User: The target is a stress-response A/B barrel domain-containing protein from Actinomycetes: MFRHVVMFTWTEAATEDQKTEVATRLRELPAVIGELRDYVVGADAGINEGNYDFAVVADFDSPEDYLVYRDHPTHRAVIAEFIAPIVASRAAVQYAF

The starting design is an 88-residue minibinder: QEERFRAVVYIVERDGERYPALVVYSGDEVVRAVAIYPPNLEIKIEDGRVIIIDEDGREYVARESREPLELTREEAEELVKKILRLTI

Here is the predicted structure of the unmutated complex.
């Protein structure tokens, strides 16, 4: 199995509706990207200071299946339409398990 | 006065998939146009319409997906970088 983990922070200008829409649009991707074996996204719970604002955990059978997801046009559309305008910073790690 | 740009994401739907493009305007002038994925598709702007041309030469009229963003030059340059390179 291959796991892709990404976190990001929102810009100060991001609205709650924009943030919620990101989660909604990302959750639609498993229906069109069959390589996603497990796909969990969510906002930080707000318990600890200093956390990132949002996380994506995506599981694949292989790194090659991750590349299909990375380059999938519907995924790129979600990024362009909803995420890129409001993201401030990003961190990621990927690993086999 | 700070220069302002209008950034617009366009979408073509084909075979159940969404293909995005970004066009950045200064006033009425197109200052940047990129197909986001695949990045090598040709974009033509005619009479205020954005047309995406696929590898077979077929033309698709793209539609605006979201409200245009009003951005500074720096913000527009950063948006272009994010749209082309950001991975989620």
């Amino acid at each position: 199995m291959f796991r892709h983990v990404v976190m990001f922070t929102w810009t100060e200008a991001a609205t709650e509706d924009q943030k919620t829409e990101v989660a909604t649009r990302l959750r639609e991707l498993p229906a069109v990207i069959g390589e996603l074996r497990d796909y969990v996204v969510g906002a930080d719970a707000g318990i600890n200071e200093g956390n990132y604002d949002f996380a994506v955990v995506a599981d694949f059978d292989s790194p090659e299946d991750y590349l299909v997801y990375r380059d999938h046009p519907t995924h790129r559309a979600v990024i362009a339409e909803f995420i890129a305008p409001i993201v401030a910073s990003r961190a990621a790690v990927q690993y086999a398990f | 006065q700070e220069e302002r740009f209008r950034a617009v994401v366009y979408i073509v739907e084909r075979d159940g998939e969404r293909y995005p493009a970004l066009v950045v305007y200064s006033g009425d002038e197109v200052v940047r146009a990129v197909a986001i994925y695949p990045p090598n598709l040709e974009i033509k702007i005619e009479d205020g319409r954005v047309i995406i041309i696929d590898e077979d030469g077929r033309e698709y009229v793209a539609r605006e997906s979201r409200e245009p963003l009003e951005l500074t030059r720096e913000e527009a340059e950063e948006l272009v970088k994010k749209i082309l390179r950001l991975t989620i």

How does it sit on the target?

Model: The structures and binding effects here are all predicted, not measured. The binder covers a largely helical stretch of the target. Its first two strands lie against target Pro73, Arg76, Ala77, Ala80 and Glu81, and its helix reaches target Ala84 and Pro85. Its tail ends in Ile88, which rests among target Phe8, Leu26, Ile79 and Ile83. This design is the baseline until a variant beats it.

User: What does V9I+E55P do in the first round?

Model: The predicted effect is negative. On binder strand 1, the larger Ile9 trades target Ala80 for Glu81, while binder Pro20 loses target Arg76. Loop position 55 has no steady target contact either way, though proline could affect the binder's backbone. Neither mutation is kept.

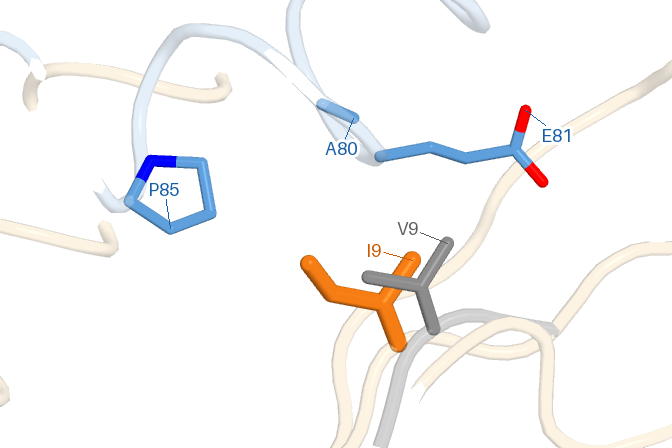
V9I near target Ala80, Glu81 and Pro85, with the old side chain gray, the new one orange and target residues blue. Here and below, any dashes link polar atoms that lie close in one sampled model; a bond that most other predictions lack is treated as absent in the text.

User: And Y37F+L79F+I88E?

Model: It comes out far behind in the prediction. Binder Glu88 loses isoleucine's hydrophobic contacts and backbone hydrogen bonds, probably because a charge is costly to bury there. Binder Phe37 keeps only target Pro73, and Phe79 only target Ala84.

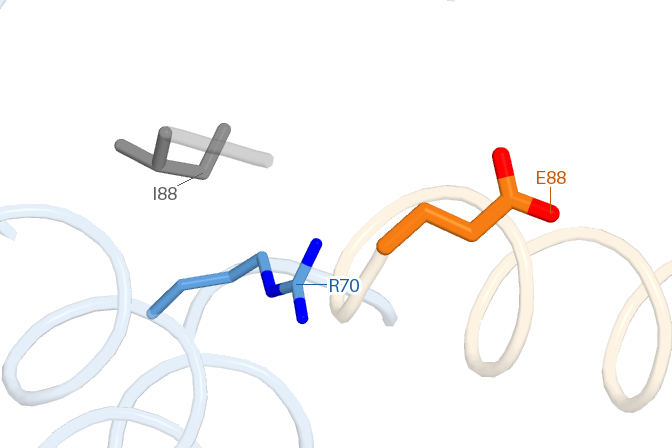
I88E near target Arg70, with the old binder laid onto the new pose.

User: What about E17Y+R85V+L86K?

Model: It underperforms in silico. Binder Tyr17 adds target His72, and the Val85 backbone bonds to target Arg76. But Lys86 gives up leucine's contacts with target Ile79, Ala84 and Arg90, and its tail neighbours lose contacts too. A loosened tail may outweigh the gains.

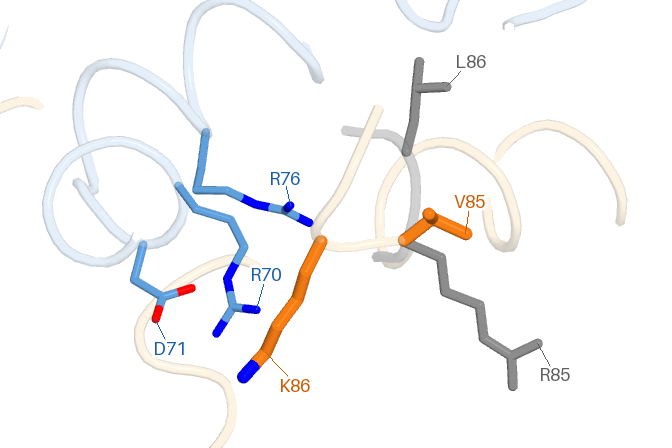
L86K and R85V near target Arg70, Asp71 and Arg76, with the old binder laid onto the new pose.

User: How does I36V+E64P fare?

Model: It comes out ahead in the prediction and becomes the baseline. The contacts don't explain why: binder residue 36 only grazes the target, and 64 has no steady contact. Proline might stiffen the loop carrying binder Ser65 and Arg66, which both meet target Glu81.

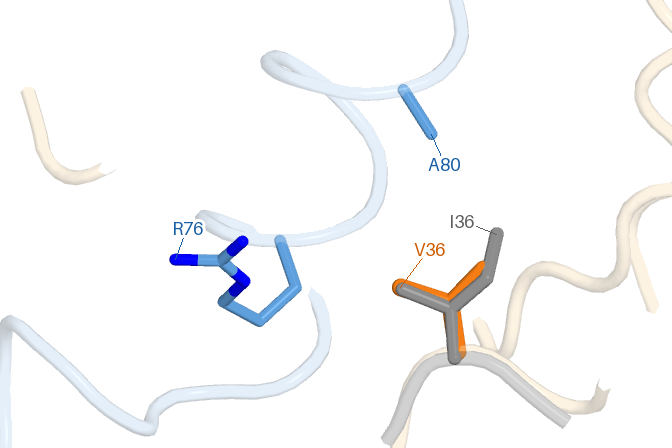
I36V near target Arg76 and Ala80.

User: What follows from E17D+R18K+L84K?

Model: The set is predicted to be damaging. On binder strand 2, Asp17 gains a hydrogen bond to target Thr74, but Lys18 lies against target Ala77 without arginine's salt bridge to Glu81. Positive charge alone seems insufficient there. Binder residue 84 still just brushes target Arg76.

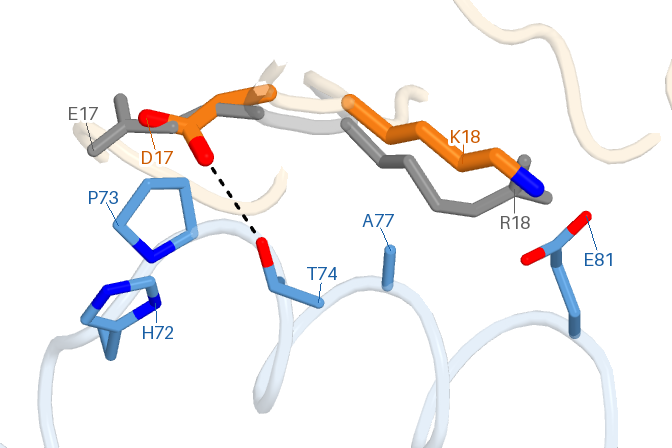
R18K and E17D beside target His72, Pro73, Thr74, Ala77 and Glu81.

User: And L79Y+I83K+I88Q?

Model: The predicted effect is strongly negative. The binder cannot be placed reliably, so its new contacts are unknown. Each mutation adds polarity where an aliphatic side chain meets nonpolar target surface, including Ala84, Ala80 and Phe8, which may be the cause.

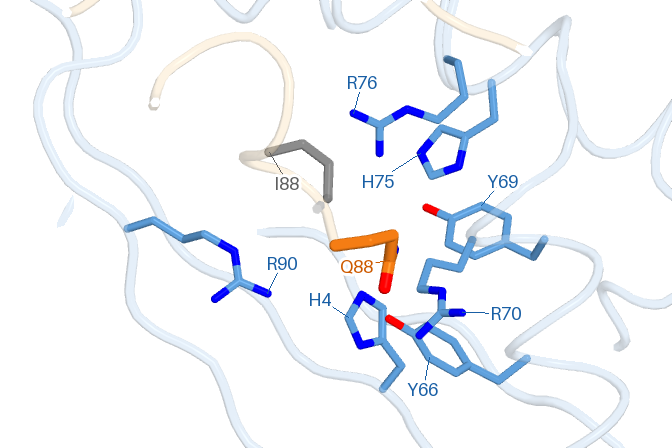
I88Q with the variant laid onto the earlier pose, near target His4, Tyr69, His75 and Arg76.

User: What does I83K+L86V+I88W do?

Model: It underperforms badly in silico, again with no dependable binding arrangement. Binder Lys83 would put a charge by target Ala80, Val86 shortens the reach toward target Ile79, and Trp88 may be too bulky for isoleucine's place. Their effects can't be separated.

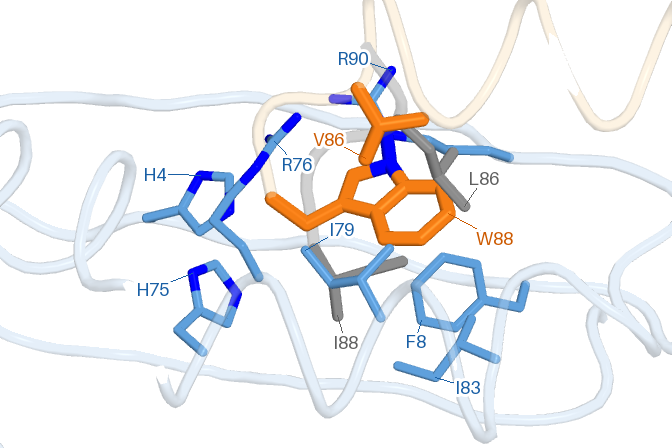
I88W and L86V near target Phe8, Arg76, Ile79 and Ile83.

User: How about Y19I+I83L+T87Y?

Model: This round comes out behind in the prediction. Binder Ile19 loses the ring's contact with target Pro73. Binder Tyr87 gains target Arg76 but forfeits threonine's side-chain hydrogen bond to Arg90. Binder Leu83 keeps the same partners as isoleucine.

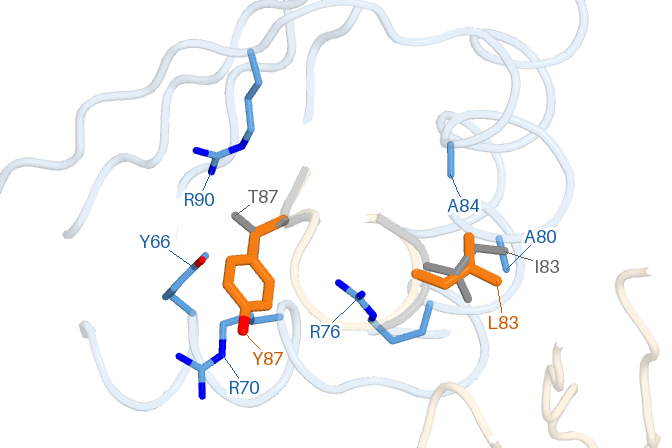
T87Y and I83L near target Arg70, Arg76, Ala80 and Arg90.

User: And E17I+L79F+I83V?

Model: The combination is predicted to be advantageous, and all three join the baseline. Binder Ile17 covers target His72 as well as Pro73, the binder's Arg18 backbone gains hydrogen bonds to target Thr74, and binder Pro20 reaches Pro73. In the binder helix, Phe79 and Val83 keep their predecessors' partners. Strand 2 appears better seated, though no single mutation can take the credit.

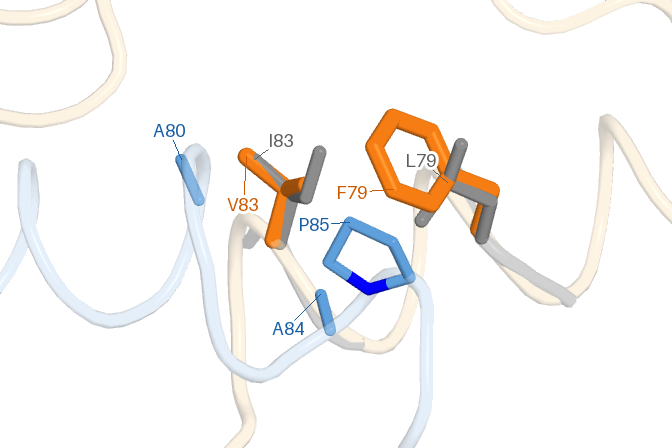
I83V and L79F beside target Ala80, Ala84 and Pro85.

User: What happens with I11K+T87Y?

Model: The pair is predicted to be severely damaging. Despite its opposite charge, binder Lys11 hardly reaches target Glu81, which isoleucine lies against. Binder Tyr87 again lacks the side-chain bond to target Arg90, and strand 2 loses its new contacts with target His72 and Thr74.

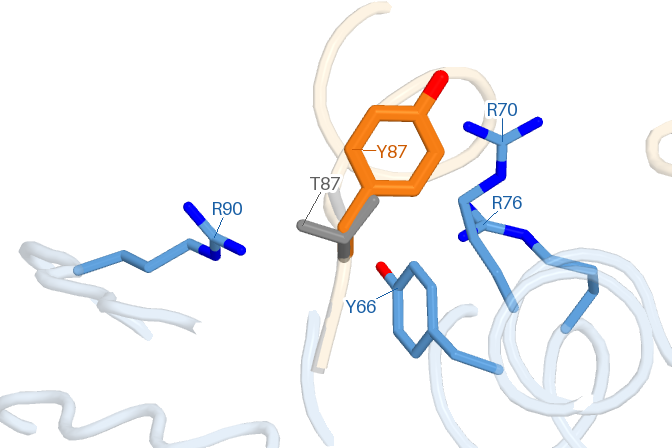
T87Y near target Tyr66, Arg70, Arg76 and Arg90.

User: How does R18L+V83I compare?

Model: In the prediction it comes out far behind. Binder Leu18 keeps the backbone bonds to target Thr74 but cannot form the salt bridge to Glu81, and binder Arg66 loses target Glu21 and Phe82. The restored binder Ile83 has valine's contacts, so the lost salt bridges are a plausible cause.

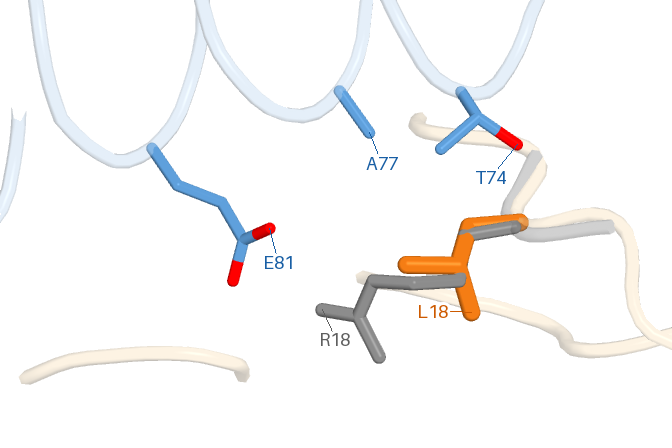
R18L beside target Thr74, Ala77 and Glu81.

User: And P20I+R66H+V83L?

Model: A large negative effect is predicted, and the binder's placement becomes uncertain. In the baseline, binder Pro20 fits against target Pro73, Arg76 and Ala77, Arg66 pairs with target Glu21, and Val83 meets target Ala80. Added bulk at 20 and 83, or the shorter, mostly neutral histidine, could upset that fit.

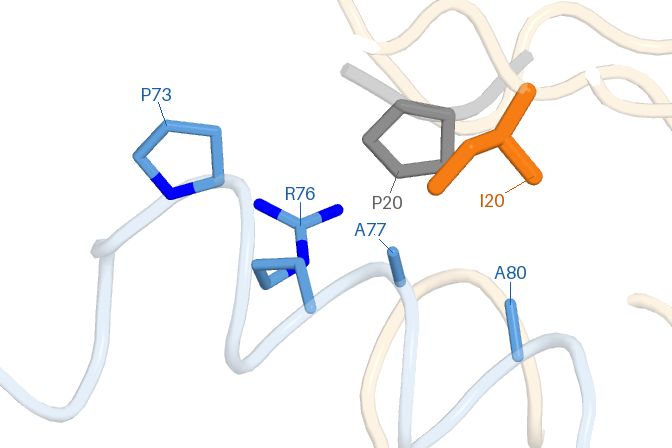
P20I near target Pro73, Arg76, Ala77 and Ala80.

User: What about I17E+Y37F?

Model: It underperforms the baseline in silico. Binder Glu17 hydrogen-bonds to target His72 but leaves Pro73, as does binder Pro20. Without its hydroxyl, binder residue 37 loses target Asp71, as in the earlier round containing Y37F.

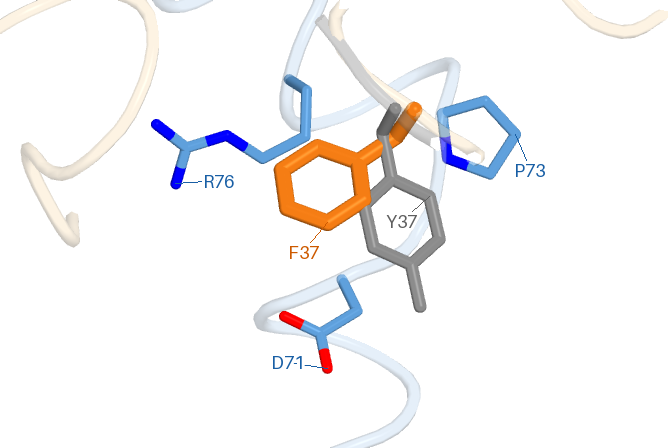
Y37F beside target Asp71, Pro73 and Arg76.

User: What does V9Y+I11E+S65R give?

Model: It is predicted to be highly damaging. Binder Arg65 forms a salt bridge with target Glu81, and binder Tyr9 also reaches it, but binder Glu11 places a like charge nearby. Strand 2 loses its contacts with target His72 and Thr74. Repulsion and poorer seating probably outweigh the gains.

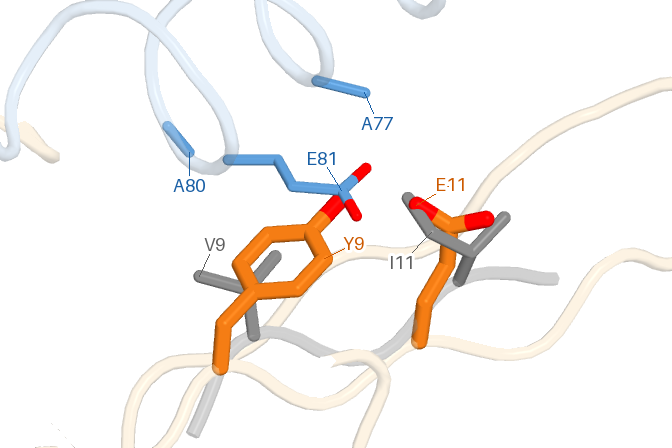
V9Y and I11E near target Ala77, Ala80 and Glu81.

User: And S65T+F79I+T87E?

Model: These are predicted to be tolerated, with about the same result, so the baseline stays. Binder Thr65 keeps the hydrogen bond to target Glu81, and binder Ile79 still covers target Ala84 and Pro85. Binder Glu87 loses the side-chain bond to target Arg90 but keeps the backbone one, suggesting the former is dispensable.

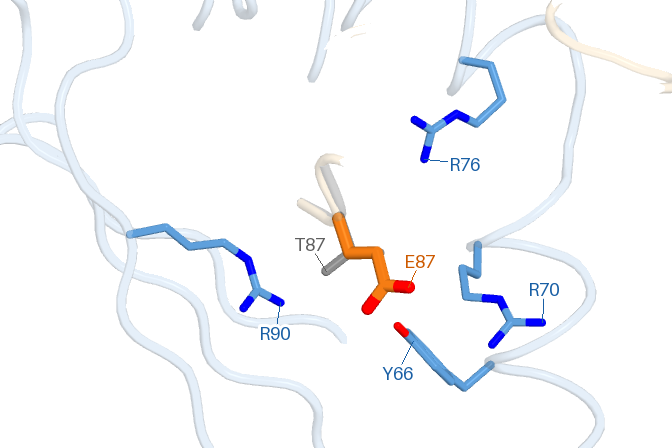
T87E near target Tyr66, Arg70, Arg76 and Arg90.

User: How does V9I+Y37S+E78R fare?

Model: The predicted effect is positive, making it the new baseline. Binder Ser37 hydrogen-bonds to the backbone of target Asp71 while retaining Pro73 and Arg76. Binder Ile9 now spans both target Ala80 and Glu81, and Arg78 in the binder helix has no steady target contact. V9I also appears in a losing round, so its own value is unclear.

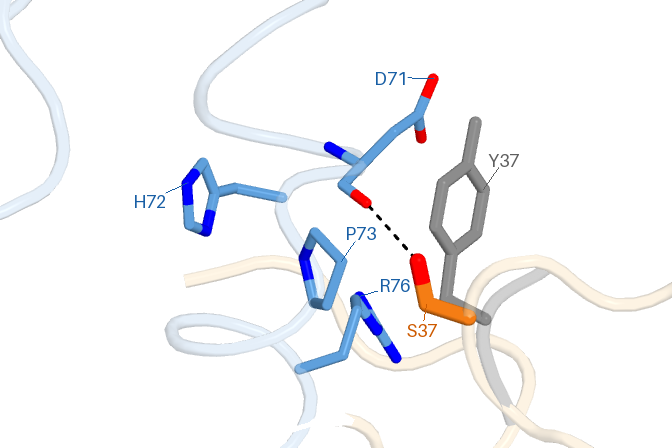
Y37S beside target Asp71, His72, Pro73 and Arg76.

User: Which design is best overall?

Model: That latest baseline, carrying V9I+E17I+I36V+Y37S+E64P+E78R+L79F+I83V. It far outperforms the start in silico, with a confidently predicted interface.

Its sequence is: QEERFRAVIYIVERDGIRYPALVVYSGDEVVRAVAVSPPNLEIKIEDGRVIIIDEDGREYVARPSREPLELTREEAERFVKKVLRLTI

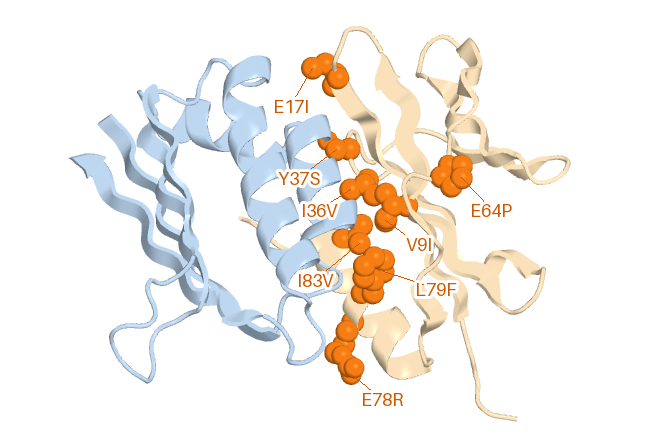
The whole final complex, with the target pale blue, the binder pale orange and side chains that differ from the start as orange spheres.

User: What does this target want from a binder?

Model: Every round combines mutations, so the preferences are inferred. The predictions favor an aliphatic tail, with binder Ile88 against target Phe8, Ile79 and Ile83, and binder Leu86 on target Ile79. In the binder helix they favor nonpolar side chains: compact Val83 over target Ala80, and phenylalanine or isoleucine at 79 over target Ala84 and Pro85.

Around target Pro73, they favor binder Ile17, Tyr19 and Pro20, with a hydroxyl-bearing residue such as serine at 37 near target Asp71. Target Glu81 appears best served by a salt bridge from binder Arg18, packing from Ile11 and Arg66, and a hydrogen bond from serine or threonine at 65.

The predictions disfavor variants with either charge at binder position 11, lysine at 83 or 86, a polar or very bulky residue at 88, phenylalanine at 37, tyrosine at 87, or lysine or leucine in place of Arg18.